The starting design was a 94-residue helical minibinder, modelled against the small ribosomal subunit protein uS7 from Blochmanniella pennsylvanica. Nothing was measured in a lab: every structure and outcome came from a prediction model's assessment of the interface.

Target sequence: MPRRRIVTKRNILPDPRFGSDLLAKFINILMLNGKKSTAESIVYSALDSLFRRSNKNCLEAFEIALNNVRPVVEVKSRRVGGSTYQVPVEVRLVRRNTLAMRWIIEAARKRNDKSMELRLASELLDAIEGKGHAVKKREEIHRIAESNKAFAHYRW

Starting binder sequence: HHDDDDDDRRRLAAVVTKGFLVYLILVARYRRDGDDDLVTAGRDLVDRVMDFAERHAERDREAQRLIDRVYEAEDGNIDAVADALRELRRYFNQ

Folding the sequences together gives this model.
Amino acid sequence: MPRRRIVTKRNILPDPRFGSDLLAKFINILMLNGKKSTAESIVYSALDSLFRRSNKNCLEAFEIALNNVRPVVEVKSRRVGGSTYQVPVEVRLVRRNTLAMRWIIEAARKRNDKSMELRLASELLDAIEGKGHAVKKREEIHRIAESNKAFAHYRW
Amino acid sequence: HHDDDDDDRRRLAAVVTKGFLVYLILVARYRRDGDDDLVTAGRDLVDRVMDFAERHAERDREAQRLIDRVYEAEDGNIDAVADALRELRRYFNQ
């Protein structure tokens, strides 16, 4: 008897406080050690701090921060005629949010603030203002892509 | 050799298969040991394998669709990532 194919078994539930799929994804990425309630507490405390420091709606502020960190282009190696070139290519749409969220979390973890929620709040606030380590990572990748613009015709 | 495309396809299948198997090992070790560095290593591995597959299957629309499914699963569900990698491995080993 053929096994029935399970078409959809997992839904990312919206976050319990704001009903946001975007925040639910961010919480999941932060939750590397499997402690979802801890990750939720960290994210909500960071958003509360961000609201107090930016005077913006929490979801709006979070979206602005993500927008400033999302990469659009990157370089990938391609072999042409026996030589290897760094070729600028568009970042796949499905990766942009994931990369931005990873970079924000990684940047936050390297900060000197007292707690993870303060580290996240400071990194998000910097990102809203177009600065901070996550934005710098984006700008570095974009700068590398621009410096290799001459090889854009090798794009696949 | 007479057909560089066959060699490239065979290499692609081998890279994806190895990547899938290593990923399963990292997941199993993470579940046993709880070491967060293993999650990071797994994400880096997946990204490198997908980058290789993107380049070497650039004209293969079905492969690119399956690669997108791997990237979509990277939303923190390690079982979904394993399932997506398994599908990609099956595709390249047909």

The binder laid the acidic faces of helices 2 and 3 against a basic surface. On helix 2, D47 formed salt bridges with target R95 and R102, while D51 and E54 paired with target K76. On helix 3, D68 paired with target R92, E74 paired with target R95 and R102, and Y71 rested against target R92 and R95. Near the loop between these helices, R55 and E58 met target W156.

Each design was compared with the baseline, the best design up to that point.

## Design 1: R43F

R43F left the ranking about the same. On helix 2, R43 had lain against target R102, putting positive charges close together. Phenylalanine removed that repulsion but only grazed R102, so the relief and the lost packing may have cancelled out. The mutation was not kept.

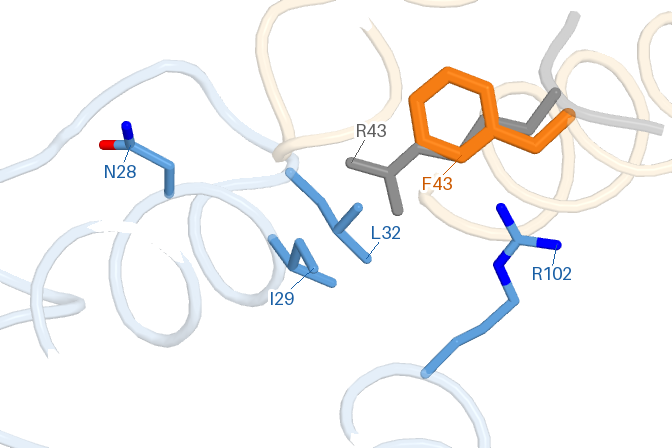
R43F, with the old side chain in gray, the new one in orange, and target N28, I29, L32 and R102 in blue. Throughout, dashed lines are the polar contacts of just the one model drawn; the discussion ignores those that don't recur across predictions.

## Design 2: I67K+A80G

I67K+A80G ranked far lower, and the model could no longer place the binder reliably. I67 on helix 3 had brushed target R92, while A80 on helix 4 had no steady contact. Lysine might repel that arginine and glycine might loosen its helix, but neither was tested alone.

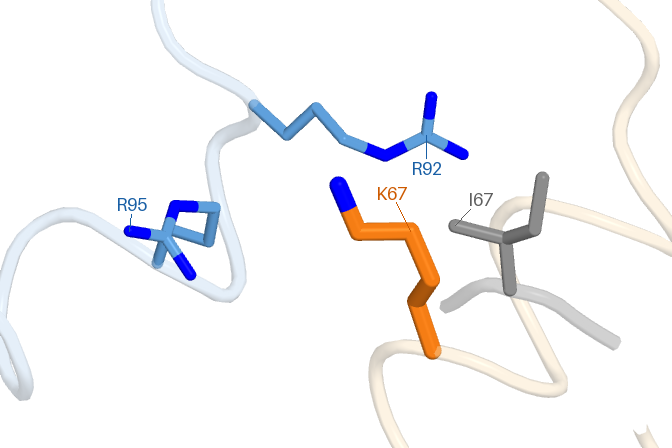
I67K laid onto the earlier pose, near target R92 and R95.

## Design 3: D51M+E54D+D68M+E74Q

By the model, D51M+E54D+D68M+E74Q was far less likely to bind. The original acids had formed salt bridges with target K76, R92, R95 and R102. With most neutralized and E54 shortened, no convincing pose remained, probably because too much charge pairing disappeared at once.

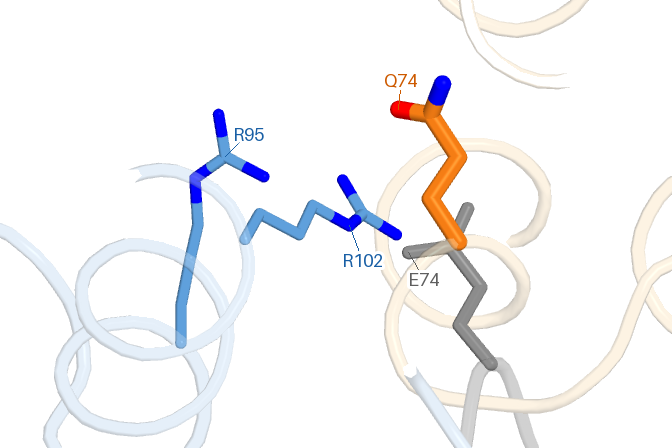
E74Q beside target R95 and R102.

## Design 4: D47G+R55F+E58I+D68E

D47G+R55F+E58I+D68E ranked lower. G47 lost the salt bridges to target R95 and R102, and I58 lost the one to target R78 while still touching W156. Binder F55 moved to target R78, and E68 kept the aspartate's contacts. Binder E74 also let go of target R95, so lost charge pairing was a plausible cause.

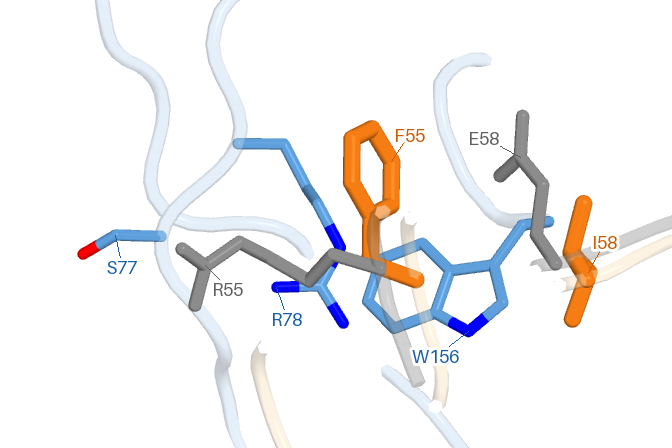
R55F+E58I with target S77, R78 and W156.

## Design 5: E54W

E54W alone sent the design far lower in the ranking. The helix 2 glutamate had paired with target K76 and lain against R92, and with tryptophan there the pose became uncertain. A bulky, neutral ring seemed a poor substitute for an acid between these basic side chains.

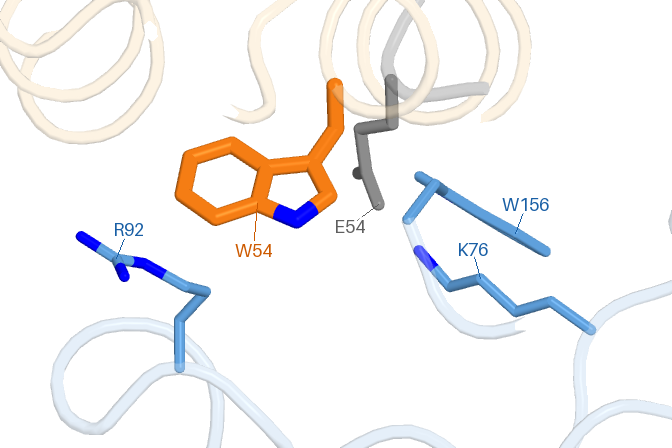
E54W among target K76, R92 and W156.

## Design 6: R55A+I78F

With R55A+I78F, the model judged the design more likely to bind, and it became the baseline. Alanine on helix 2 kept the contact with target W156, while position 78 on helix 4 had no steady contact before or after. Removing a positive charge near a basic target may have helped, though the mutations were never separated.

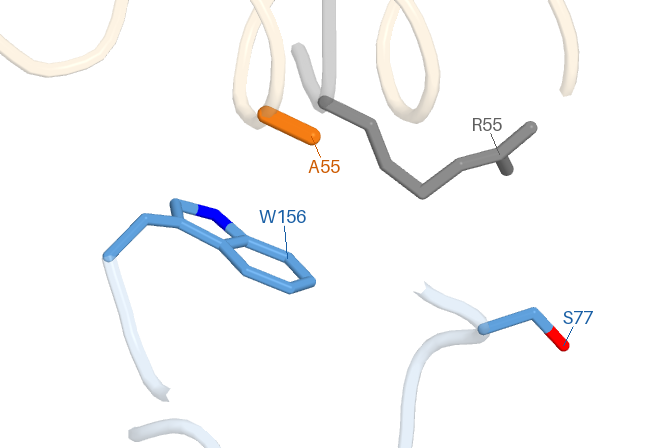
R55A next to target S77 and W156.

## Design 7: R59E

R59E ranked lower than the new baseline. Neither side chain at this loop position made steady contact with the target, so the contacts did not explain the drop. Extra negative charge was evidently no guarantee of improvement.

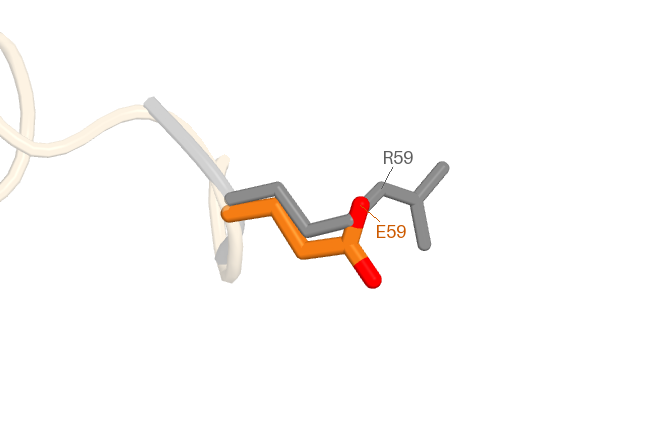
R59E, with the old binder laid onto the new pose and no target residue close enough to draw.

## Design 8: R43F

Repeated on the updated baseline, R43F ranked lower. Here R43 also hydrogen-bonded to the backbone of target I29. Phenylalanine stayed against target R102 but could not supply that bond, which may explain why a previously neutral mutation now carried a cost.

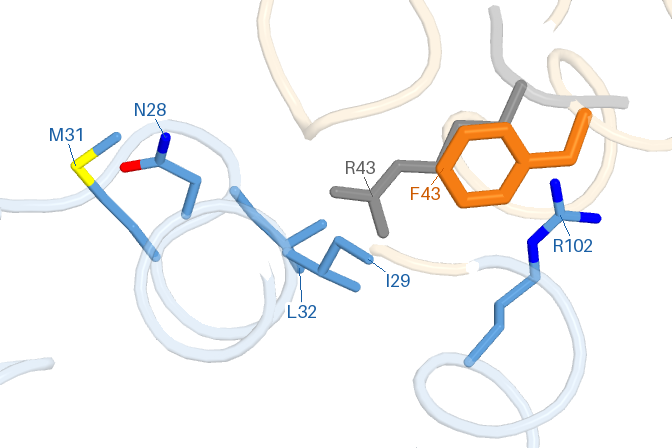
R43F with target N28, I29, M31, L32 and R102.

## Design 9: E58D+E62D

E58D+E62D was about as likely to bind as the baseline, by the model, and was not retained. The shorter loop acid D58 still paired with target R78 and touched W156, and position 62 on helix 3 stayed out of the interface. Binder Y71 gained a hydrogen bond to target K76 without evident benefit.

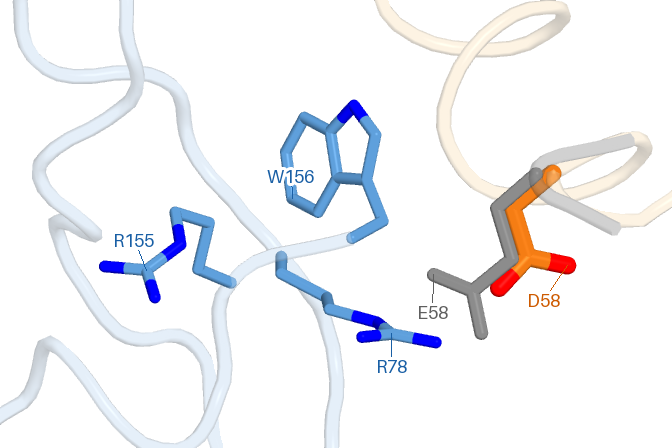
E58D near target R78, R155 and W156.

## Design 10: E54K+L66I+E72L+E74Y

E54K+L66I+E72L+E74Y ranked far lower and yielded no dependable pose. On helix 3, L66 had no steady contact, E72 had touched target V94, and E74 had skimmed target K25. E54 had bridged target K76 and R92, making its charge reversal the leading suspect.

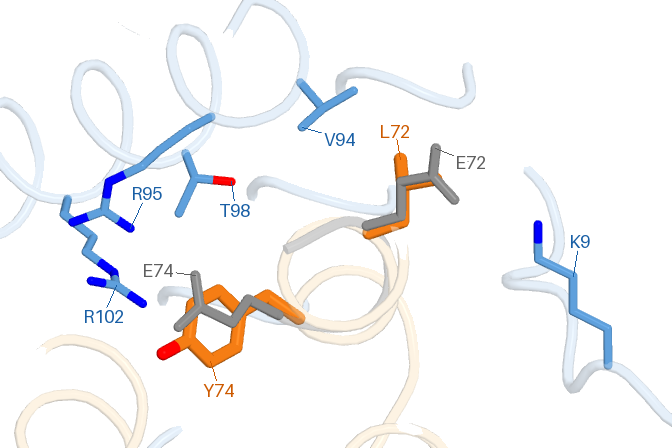
E74Y+E72L laid onto the earlier pose, with target K9, V94, R95, T98 and R102.

## Design 11: E87D

The ranking held steady with E87D, and the baseline stood. This helix 4 mutation preserved the charge, and neither acid consistently touched the target.

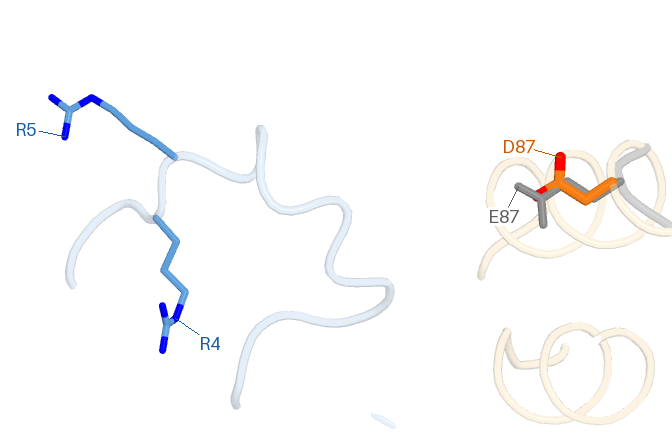
E87D with target R4 and R5.

## Design 12: D47F+E74D

The model rated D47F+E74D far less likely to bind. F47 traded salt bridges with target R95 and R102 for packing against T98, L99 and R102. Binder D74 reached target I12 and hydrogen-bonded to N28. The pose shifted: binder D44 picked up target R102, but binder D51 lost its packing on target K76 and approached the target's own E74, a like charge. The new contacts apparently could not replace the old arrangement.

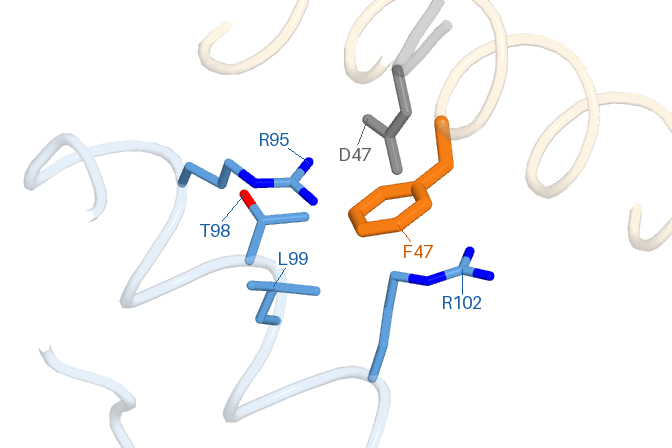
D47F against target R95, T98, L99 and R102.

## Design 13: D47N+E58D+D68E+R69K

D47N+E58D+D68E+R69K ranked far lower, leaving the binder's placement unresolved. E58D had been tolerated in design 9, E68 had still paired with target R92 in design 4, and R69 had no steady contact. That pointed tentatively to D47N, which removed the charge facing target R95 and R102.

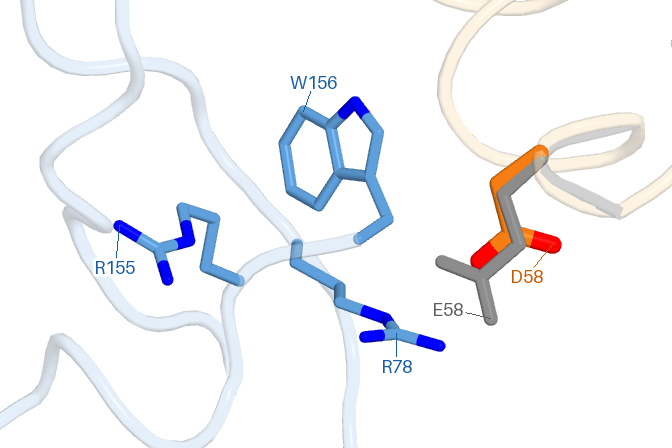
E58D laid onto the earlier pose, beside target R78, R155 and W156.

## Design 14: G76I

G76I ranked higher and joined the baseline. The helix 3 glycine had hardly reached target N28 and M31, whereas isoleucine settled against target R10 and I12. Next door, binder D75 gained packing on target K25 and a hydrogen bond to T98. The hydrophobic side chain probably filled space that glycine had left empty.

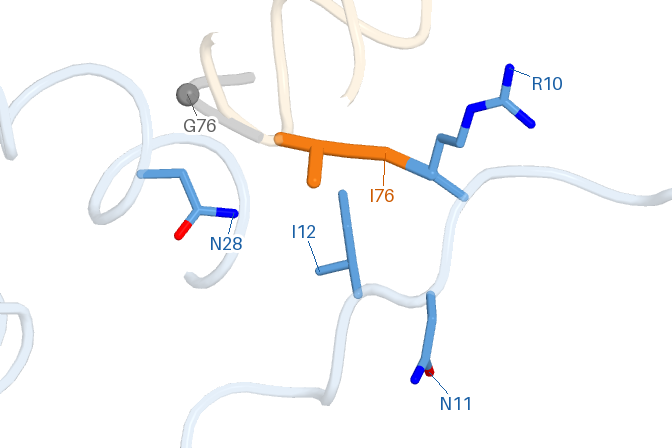
G76I with target R10, N11, I12 and N28.

## Design 15: R48A+E58P+D68N+D75A

R48A+E58P+D68N+D75A made binding more likely, by the model, and all four mutations were carried forward. A75 gave up a salt bridge to target K25 and a hydrogen bond to T98, but nestled against target K25 and I29 and kept its backbone bond to N28. Binder N68 held target R92 through a hydrogen bond in place of a salt bridge, P58 stayed on target W156, and R48A removed a positive charge with no steady contact.

Elsewhere, binder I67 and E74 gained packing on target R92 and T98 respectively, and binder D83 paired with target R10. A closer overall fit may have outweighed the lost salt bridges, but no single mutation could be credited.

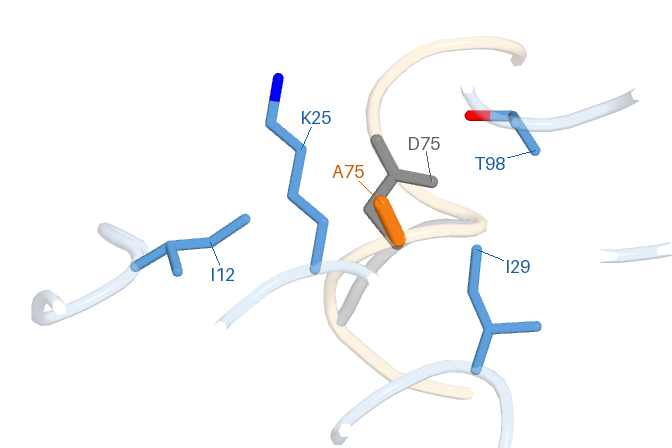
D75A among target I12, K25, I29 and T98.

## Design 16: R31A+E54F+I67V+F78Y

With R31A+E54F+I67V+F78Y, the design ranked far lower and had no trustworthy pose. R31 on helix 1 had only brushed target N33, while I67 and F78 had rested on target R92 and L32 respectively. Losing E54's salt bridges to target K76 and R92 seemed the likeliest cause, echoing E54W.

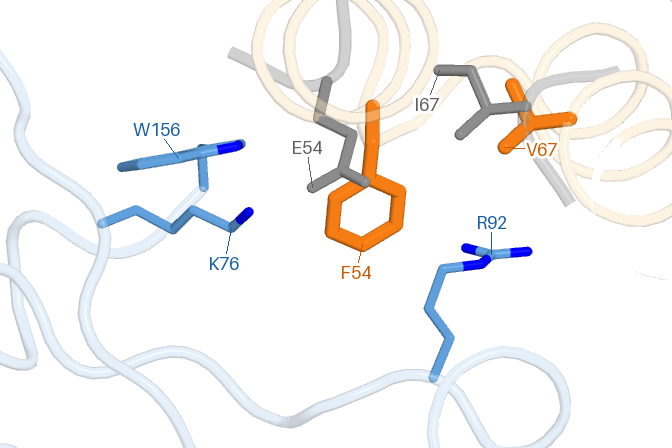
E54F+I67V near target K76, R92 and W156.

## Design 17: D47E+D51Y+E74S+R86F

D47E+D51Y+E74S+R86F came out far less likely to bind, by the model. E47 kept the salt bridges to target R95 and R102, and F86 removed a like charge near target R5. However, Y51 lost the salt bridge to target K76, despite hydrogen-bonding to target E74 and R95, and binder S74 lost the one to target R102. Binder Q64 and I67 also lost contacts with target R92. Together, these losses probably outweighed the gains.

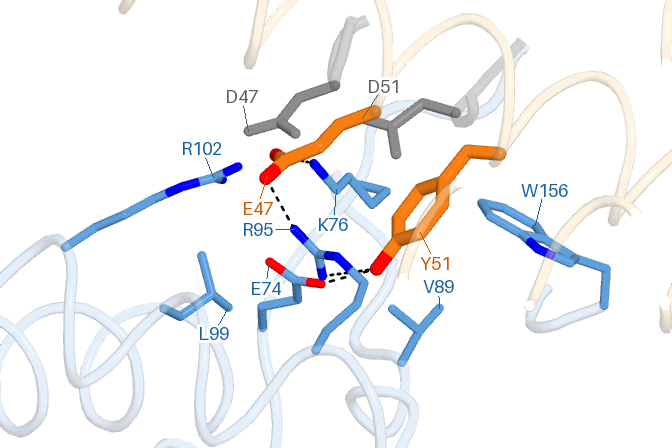
D51Y+D47E with target residues including E74, K76, R95, R102 and W156.

## What the target favored

Design 15 was the best overall and ranked far higher than the start, carrying R48A+R55A+E58P+D68N+D75A+G76I+I78F.

Final binder sequence: HHDDDDDDRRRLAAVVTKGFLVYLILVARYRRDGDDDLVTAGRDLVDAVMDFAEAHAPRDREAQRLINRVYEAEAINFDAVADALRELRRYFNQ

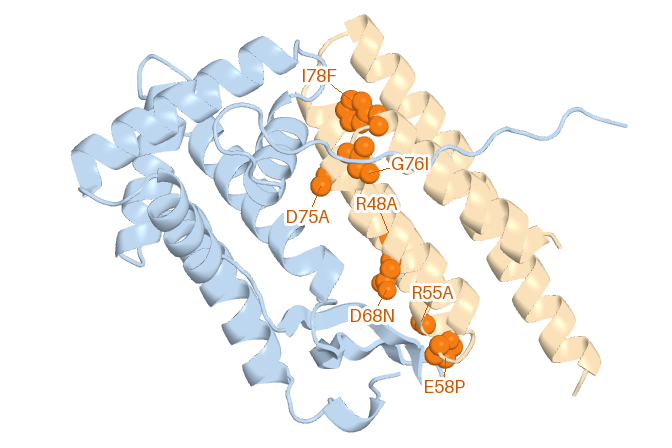
The final complex, with the target in pale blue, the binder in pale orange, and side chains that differ from the start as orange spheres.

The predictions favored an acidic stripe on binder helix 2: D47 facing target R95 and R102, D51 facing target K76, and E54 between target K76 and R92. Binder E74 added another acid at target R102. Every design that altered these positions ranked lower, although only E54 was mutated alone.

Around that core, the model favored close packing. The clearest case was isoleucine at binder position 76, against target R10 and I12. The best design also set small A75 against target K25 and I29, compact A55 and P58 against target W156, and aromatic F78 against target L32. Binder I67, Y71 and the polar Q64 and N68 surrounded target R92.

The predictions argued against swapping the core acids for neutral, aromatic or basic side chains, and against giving up binder R43 merely because it sat near another arginine. Adding negative charge away from the interface did not help either. What they favored was acids placed directly opposite the target's central lysine and arginines, with snug nonpolar contacts around them.